# Fitting a helical minibinder to CheX

How does a helix grip a surface that mixes hydroxyl groups with hydrocarbon? This site on the chemotaxis protein CheX from Armatimonas sp. sets serines and threonines among aliphatic and aromatic side chains, on strands bordered by loops. A binder must cover the greasy patches while replacing the hydrogen bonds that buried polar groups lose to water.

The target: MTNFQSTTPPASHLKPLLPRIEPLLVDIVQAAVSQTVAMFVGTEPKCLHVEEAVRIYDGICGTISFVGDRSYSITMCCSRESAVELALAMAGFEIDYDSADMGDAIGEVANIIAGNIVARMEDQELAVAMSLPTVFRGHDVERILPHNMVSWCSIFELTGSVFWVDVIAGRTALMQPTQEICAICGR

The 65-residue starting binder: MTELEKLQQEADQLVAEILALNPEKENQDSIDKIRADYEQYPDNEVVVYQQVQMLRVIKDYVERR

Computed backbone of the complex, before any changes:
Amino acid sequence: MTNFQSTTPPASHLKPLLPRIEPLLVDIVQAAVSQTVAMFVGTEPKCLHVEEAVRIYDGICGTISFVGDRSYSITMCCSRESAVELALAMAGFEIDYDSADMGDAIGEVANIIAGNIVARMEDQELAVAMSLPTVFRGHDVERILPHNMVSWCSIFELTGSVFWVDVIAGRTALMQPTQEICAICGR
Amino acid sequence: MTELEKLQQEADQLVAEILALNPEKENQDSIDKIRADYEQYPDNEVVVYQQVQMLRVIKDYVERR
Repeated sequence: MTNFQSTTPPASHLKPLLPRIEPLLVDIVQAAVSQTVAMFVGTEPKCLHVEEAVRIYDGICGTISFVGDRSYSITMCCSRESAVELALAMAGFEIDYDSADMGDAIGEVANIIAGNIVARMEDQELAVAMSLPTVFRGHDVERILPHNMVSWCSIFELTGSVFWVDVIAGRTALMQPTQEICAICGR
Repeated sequence: MTELEKLQQEADQLVAEILALNPEKENQDSIDKIRADYEQYPDNEVVVYQQVQMLRVIKDYVERR
């Protein structure tokens, strides 16, 4: 009985939506999000959809940038419902959506996801440094992507709500030594 | 101008606009936090872009008030 192993991974629903971004980066980000959320919630969230579209940030969002062998950023955007669910799962008690504590909770979730990403990048021998999370509340904030960047967005389903992870990458910065970058900036 | 240079210019302009609208310490502190990542990687297109996005959010909040 050997036929069950001829099935390849289902690549079709991801690749057409990810123009020239490495499939490895897509896999790392999705795995890191799923594993981190599963750690809090107890089950892996379902990744519903992957799309490359202009995004409106509406809700509470945490963003982290990565610099090193690859340069990219993630922005996790949560609705009121998903923010409350994630914060409860992480903290173990209810946090009011409108409170400053919610910002801290979303930032911590984003920070843990980012640490997982860094670890997974290290497993692939790719070194990156991560920023601290920046948390903001968006009211119809339009994401305007410059021509030299590409994006990819995954939608994750929780119990009865969804959240988005938006990934933005440059075409690449060739990785330069820190000293060389400083000399260029000094000019 | 390159796309990176346009973003760098927009970031500087947004800081000036926010402070002209409302120079309160809270807004200055928010700008300083965002700019800290920029100072380390001023020519990194992703870092500069995210800085611009965060400054756009701050300006929107300041204008709404």

Every structure and outcome here is a computed prediction, and none is a laboratory measurement.

Initially, the binder's third helix supplies most of the interface through Val46, Tyr49, Gln50, Met54, Val57 and Tyr61. We compare each mutant with the best binder so far, called the reference, and mutations carry forward only when they improve on it.

Mutant 1. Glu3 to Leu with Val46 to Arg is predicted to weaken binding greatly. In the reference, Glu3 rests against target His147 and Asn148, and Val46 against target Ser71, Tyr72, Ser73 and Ala169. The mutant cannot be placed reliably, perhaps because a long, charged arginine suits valine's niche poorly.

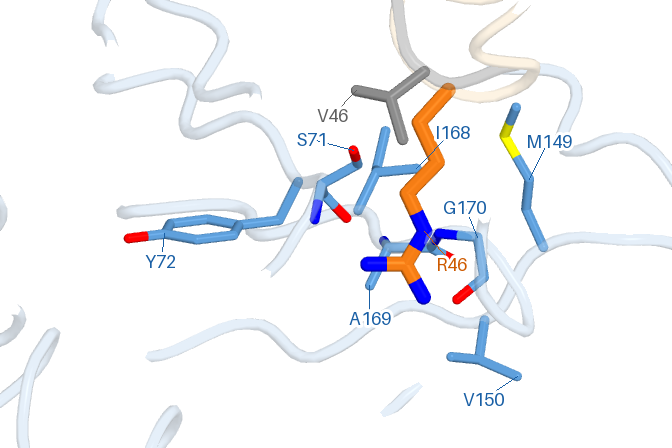
Val46 to Arg on the reference pose, with the old side chain gray, the new one orange, and target residues including Ser71, Tyr72 and Ala169 blue. In every panel, a dashed line is a polar contact in that particular model; the text follows the consensus of the predictions, so the two can differ.

Mutant 2. With Asn44 to Ser and Gln50 to His, computed binding drops sharply. The original amides hydrogen-bond to target Ser71 and Ser73, respectively. Their shorter replacements may not reach those hydroxyls, though we have no dependable pose to check.

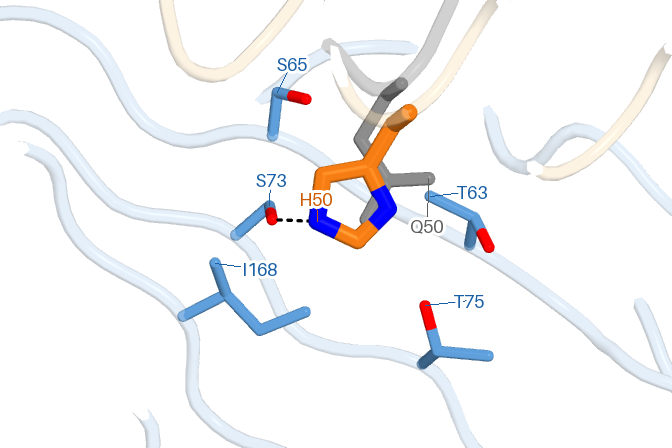
Gln50 to His near target Thr63, Ser73 and Thr75.

Mutant 3. Glu45 to Ile plus Val46 to Met makes a far poorer predicted binder. Glu45 only grazes the target around Asn148 and Met149, whereas Val46 is well seated. The new placement is uncertain, so neither mutation can be singled out.

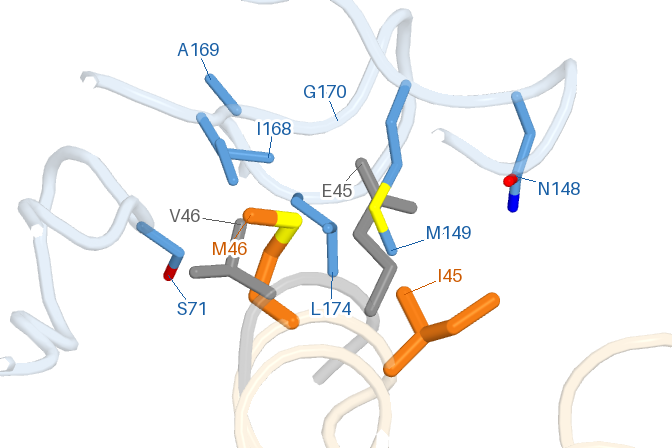
Val46 to Met and Glu45 to Ile beside target Ser71, Asn148 and Met149.

Mutant 4. Pro42 to Leu with Val46 to Phe is predicted to be very harmful. Binder position 42 makes no lasting contact either way. Phe46 keeps valine's partners and adds target Met149, Ile168 and Gly170, but binder Asn44 loses its hydrogen bond to target Ser71. The ring may be too bulky, despite touching more.

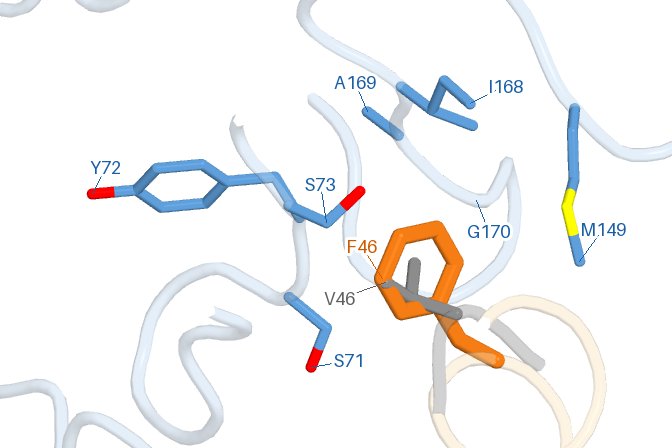
Val46 to Phe among target Tyr72, Met149 and Ile168.

Mutant 5. Tyr49 to Trp and Val57 to Asp send computed binding far down. Tyr49 normally lies against target Pro146, Met149 and Ile168, and Val57 against target Phe136 and Val141. No clear pose emerges. Burying a carboxylate in that hydrophobic patch is a plausible cost, as is the larger ring.

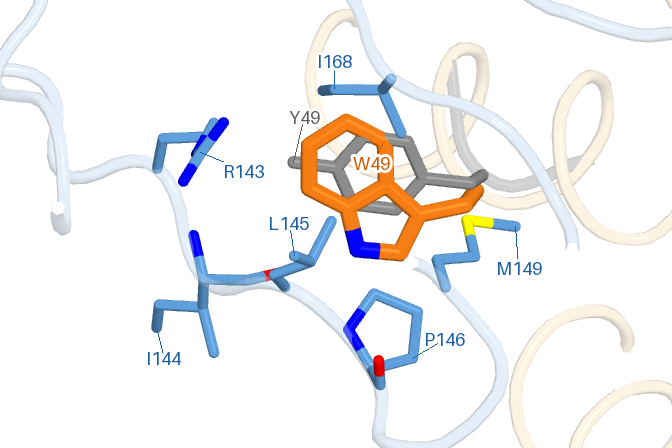
Tyr49 to Trp on the reference pose, near target Pro146, Met149 and Ile168.

Mutant 6. Lys33 to Tyr with Gln50 to Met gives a poorer predicted binder. Unlike the lysine, Tyr33 engages the target, bonding to the Pro133 backbone and touching Thr134. Met50 meets target Thr63 and Ser73 but gives up glutamine's hydrogen bond, a loss that may outweigh the gains.

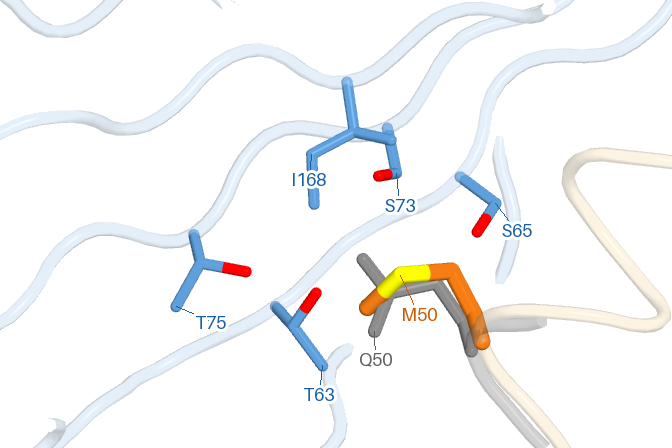
Gln50 to Met beside target Thr63, Ser73 and Thr75.

Mutant 7. Gln40 to Glu with Val46 to Leu is predicted to strengthen binding greatly. Binder position 40 has no steady partner before or after, making leucine the likelier cause. It trades target Ser73 for Ile168, a better match for hydrocarbon. The binder's second helix also engages: Glu26 forms a salt bridge with target Arg137, Ser30 bonds to the backbone of target Val135, and Ile34 meets target Thr134. This becomes the reference.

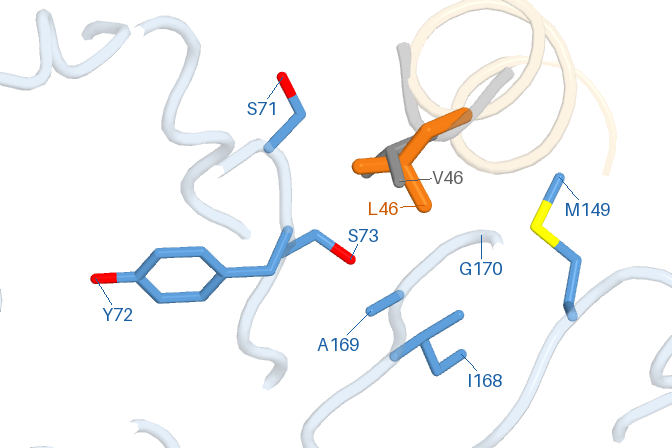
Val46 to Leu among target Ser71, Tyr72, Ile168 and Ala169.

Mutant 8. After Glu26 to Phe and Val47 to Ile, computed binding falls steeply. Phenylalanine cannot keep the salt bridge to target Arg137, and isoleucine enlarges a residue that just brushes target Ser65 and Val67. Without a reliable pose, either could be responsible.

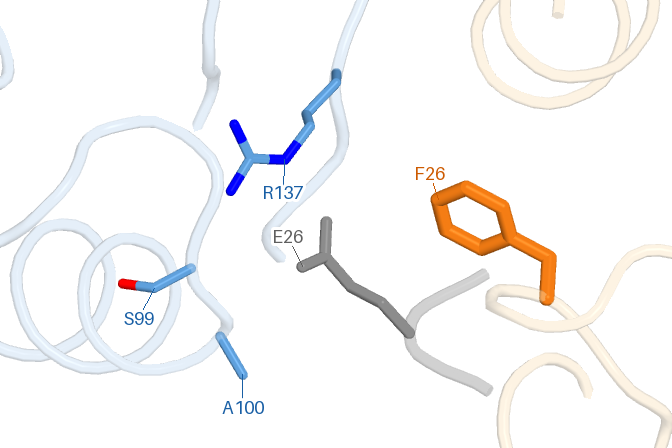
Glu26 to Phe on the reference pose, near target Ser99, Ala100 and Arg137.

Mutant 9. Asp37 to Glu with Val47 to Ile is a much poorer predicted binder. Two glancing contacts become firmer, as Glu37 hydrogen-bonds to target Thr134 and Ile47 presses on target Val67. Yet binder Glu26, Ser30 and Ile34 lose their partners, suggesting that the added bulk displaces the second helix.

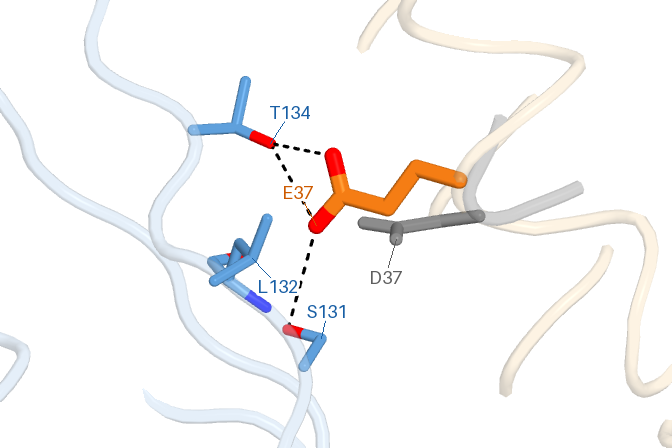
Asp37 to Glu beside target Ser131, Leu132 and Thr134.

Mutant 10. Combining Glu26 to Phe with Asp37 to Glu is predicted to do considerable harm. The pair removes the salt bridge and lengthens an acid that skims target Ser131, Leu132 and Thr134. The resulting arrangement is too uncertain to interpret.

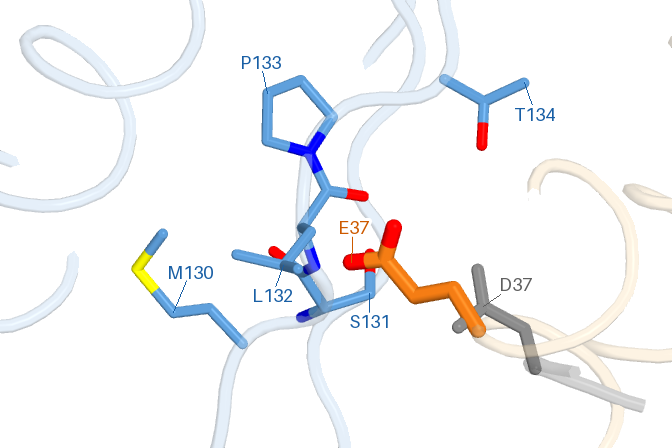
Asp37 to Glu on the reference pose, near target Ser131, Pro133 and Thr134.

Mutant 11. With Ala11 to Tyr and Glu26 to Phe, computed binding goes up. Phe26 exchanges the salt bridge for packing against target Val135, Phe136 and Arg137, while binder Gln50 gains target Thr63. Tyr11, like the alanine, has no stable target contact, though it could help indirectly. The earlier losses with Phe26 may therefore reflect its companion mutations. Both new mutations join the reference.

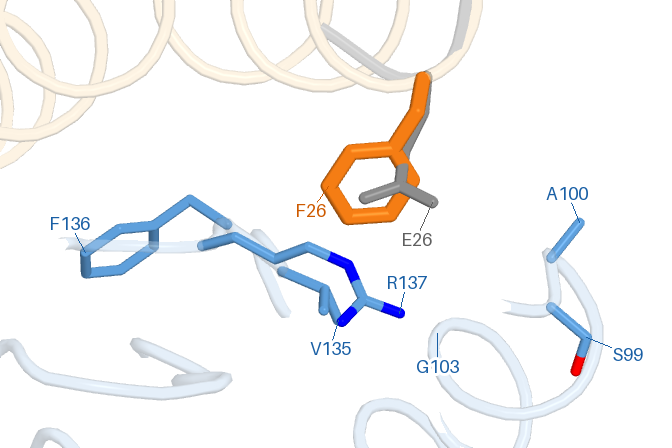
Glu26 to Phe beside target Val135, Phe136 and Arg137.

Mutant 12. Asp37 to Glu plus Arg56 to Leu is predicted to weaken binding severely. Leucine cannot reproduce arginine's side-chain hydrogen bonding, and the reference's Arg56 bonds to the backbone of target Ile144. No convincing pose remains. Glu37 again accompanies a large loss, though it has not been tried alone.

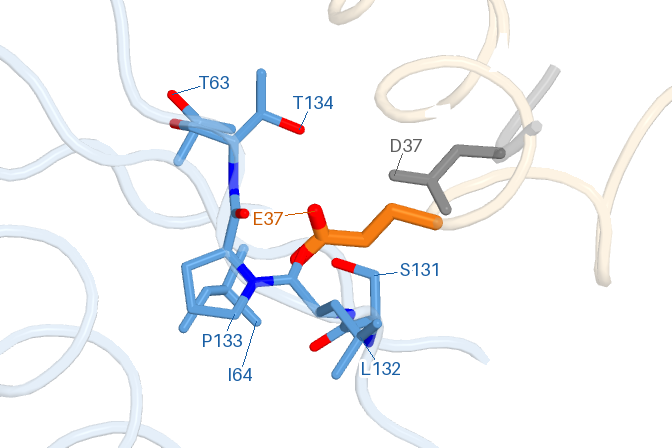
Asp37 to Glu on the reference pose, near target Thr63, Ser131 and Thr134.

Mutant 13. Tyr41 to Asn with Leu46 to Val yields a far poorer predicted binder. It removes the ring covering target Val67 and shortens the side chain reaching target Ile168. Placement becomes unreliable, plausibly because both hydrophobic contacts suffer together.

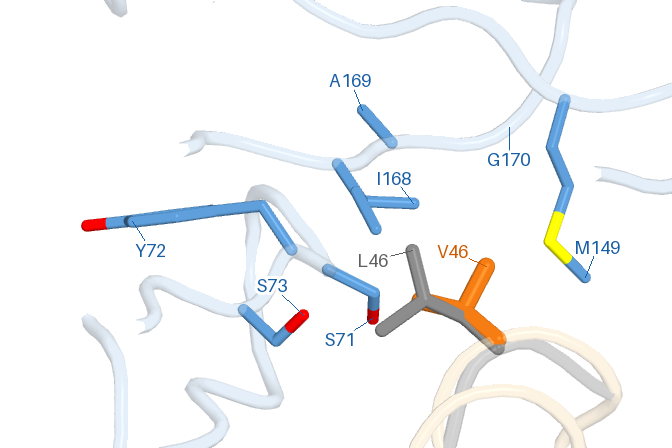
Leu46 to Val on the reference pose, among target Tyr72, Ile168 and Ala169.

Mutant 14. Gln50 to Met and Arg56 to Ala lower computed binding drastically. Gln50 now hydrogen-bonds to target Ser73 and Thr75, and Arg56 to the target's Ile144 backbone. The mutant finds no trustworthy pose, consistent with a need for these polar links.

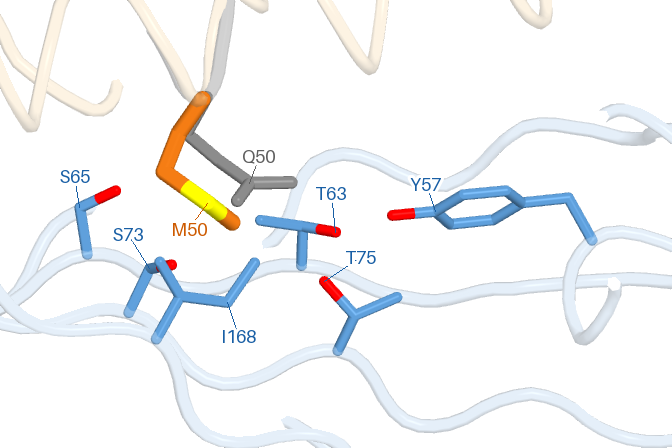
Gln50 to Met on the reference pose, near target Thr63, Ser73 and Thr75.

Mutant 15. Ile34 to Leu with Val57 to Ile is predicted to be highly harmful. Ile34 sits on target Thr134, and binder Val57 nestles among target Tyr57, Phe136 and Val141. Both swaps preserve hydrophobicity, so shape may matter, but there is no settled pose to show how.

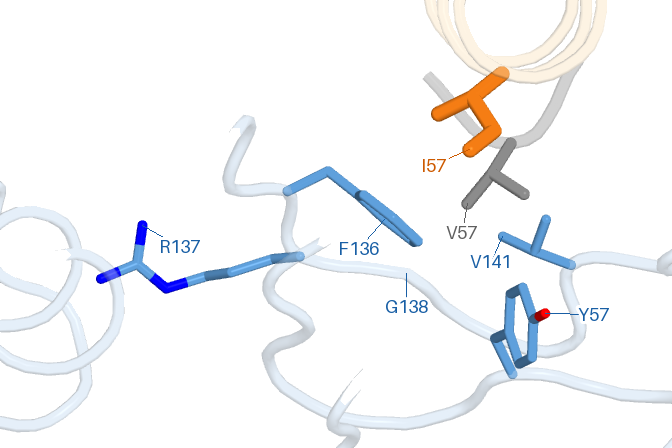
Val57 to Ile among target Tyr57, Phe136 and Val141.

Mutant 16. With Asn44 to Ser and Gln51 to Thr, computed binding plunges. In this reference, Asn44 only brushes target Val67 and Ser71, and Gln51 target Ser65. Such faint contacts do not explain why the mutant lacks a reliable pose.

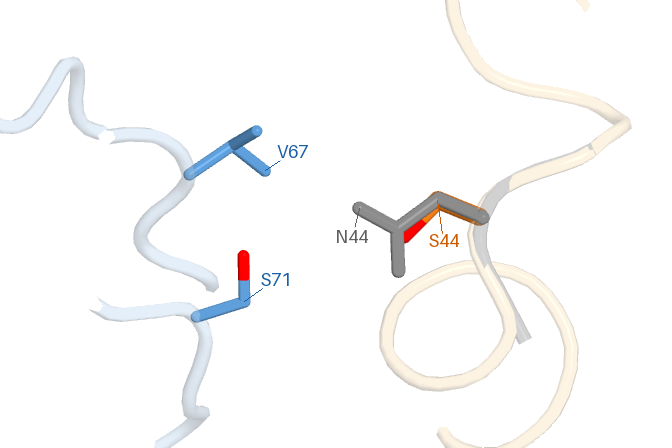
Asn44 to Ser on the reference pose, near target Val67 and Ser71.

Mutant 17. Asp37 to Lys with Gln53 to Leu is predicted to weaken binding greatly. Lys37 settles against target Ser131, which the aspartate only skims. However, Gln53 lies against target Tyr57 and Arg143 and bonds to the backbone of Glu142 and Ile144, whereas Leu53 merely grazes target Ile168. Binder Tyr49 also loses target Ile144, suggesting a loosened hold on this loop.

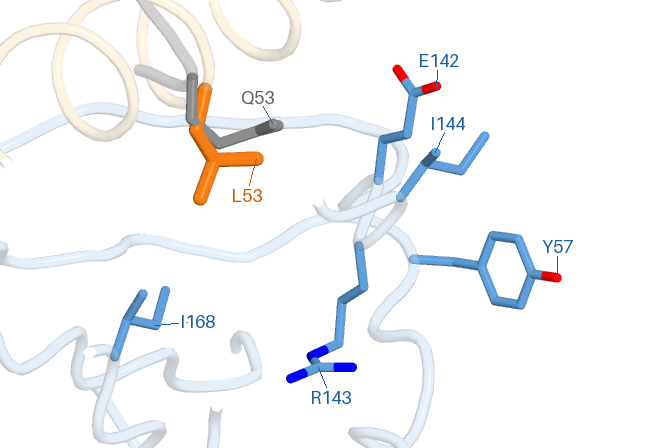
Gln53 to Leu beside target Glu142, Arg143 and Ile144.

The best design overall is mutant 11, a far better predicted binder than the start. It carries Ala11 to Tyr, Glu26 to Phe, Gln40 to Glu and Val46 to Leu, and its interface is modelled with confidence.

The final sequence: MTELEKLQQEYDQLVAEILALNPEKFNQDSIDKIRADYEEYPDNELVVYQQVQMLRVIKDYVERR

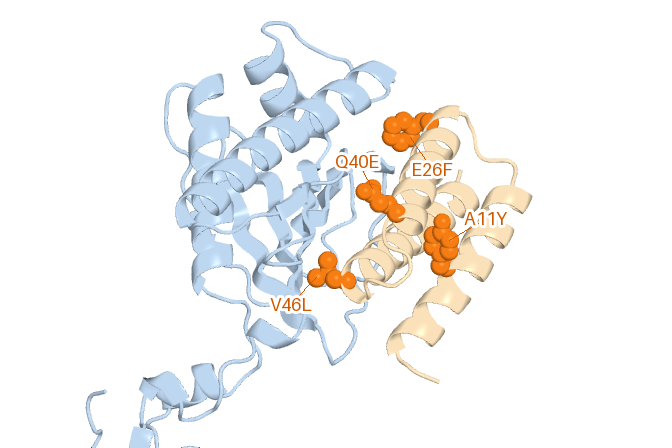
The final complex, with the target pale blue, the binder pale orange, and side chains that differ from the start as orange spheres.

So what does CheX want from a binder? Because the mutations come in pairs, preferences at single positions remain inferences. The predictions favor a third helix with well-fitted hydrophobic side chains: leucine at 46 against target Tyr72 and Ile168, tyrosine at 49 against target Pro146 and Met149, and methionine at 54 and valine at 57 around target Phe136. Between these, they favor hydrogen bonding, with binder Gln50 meeting the strand hydroxyls and Gln53 and Arg56 holding the loop backbone.

On the second helix, the predictions favor Phe26 over target Val135 to Arg137, at least alongside binder Tyr11, with support from binder Ser30 and Ile34 and from Tyr41 in the following loop. They argue against charge at binder positions 46 and 57, an aromatic ring at 46, longer side chains at 37 and 47, and nonpolar replacements at 50, 53 and 56. A new contact is a poor bargain when it costs the ones already holding the helices in place.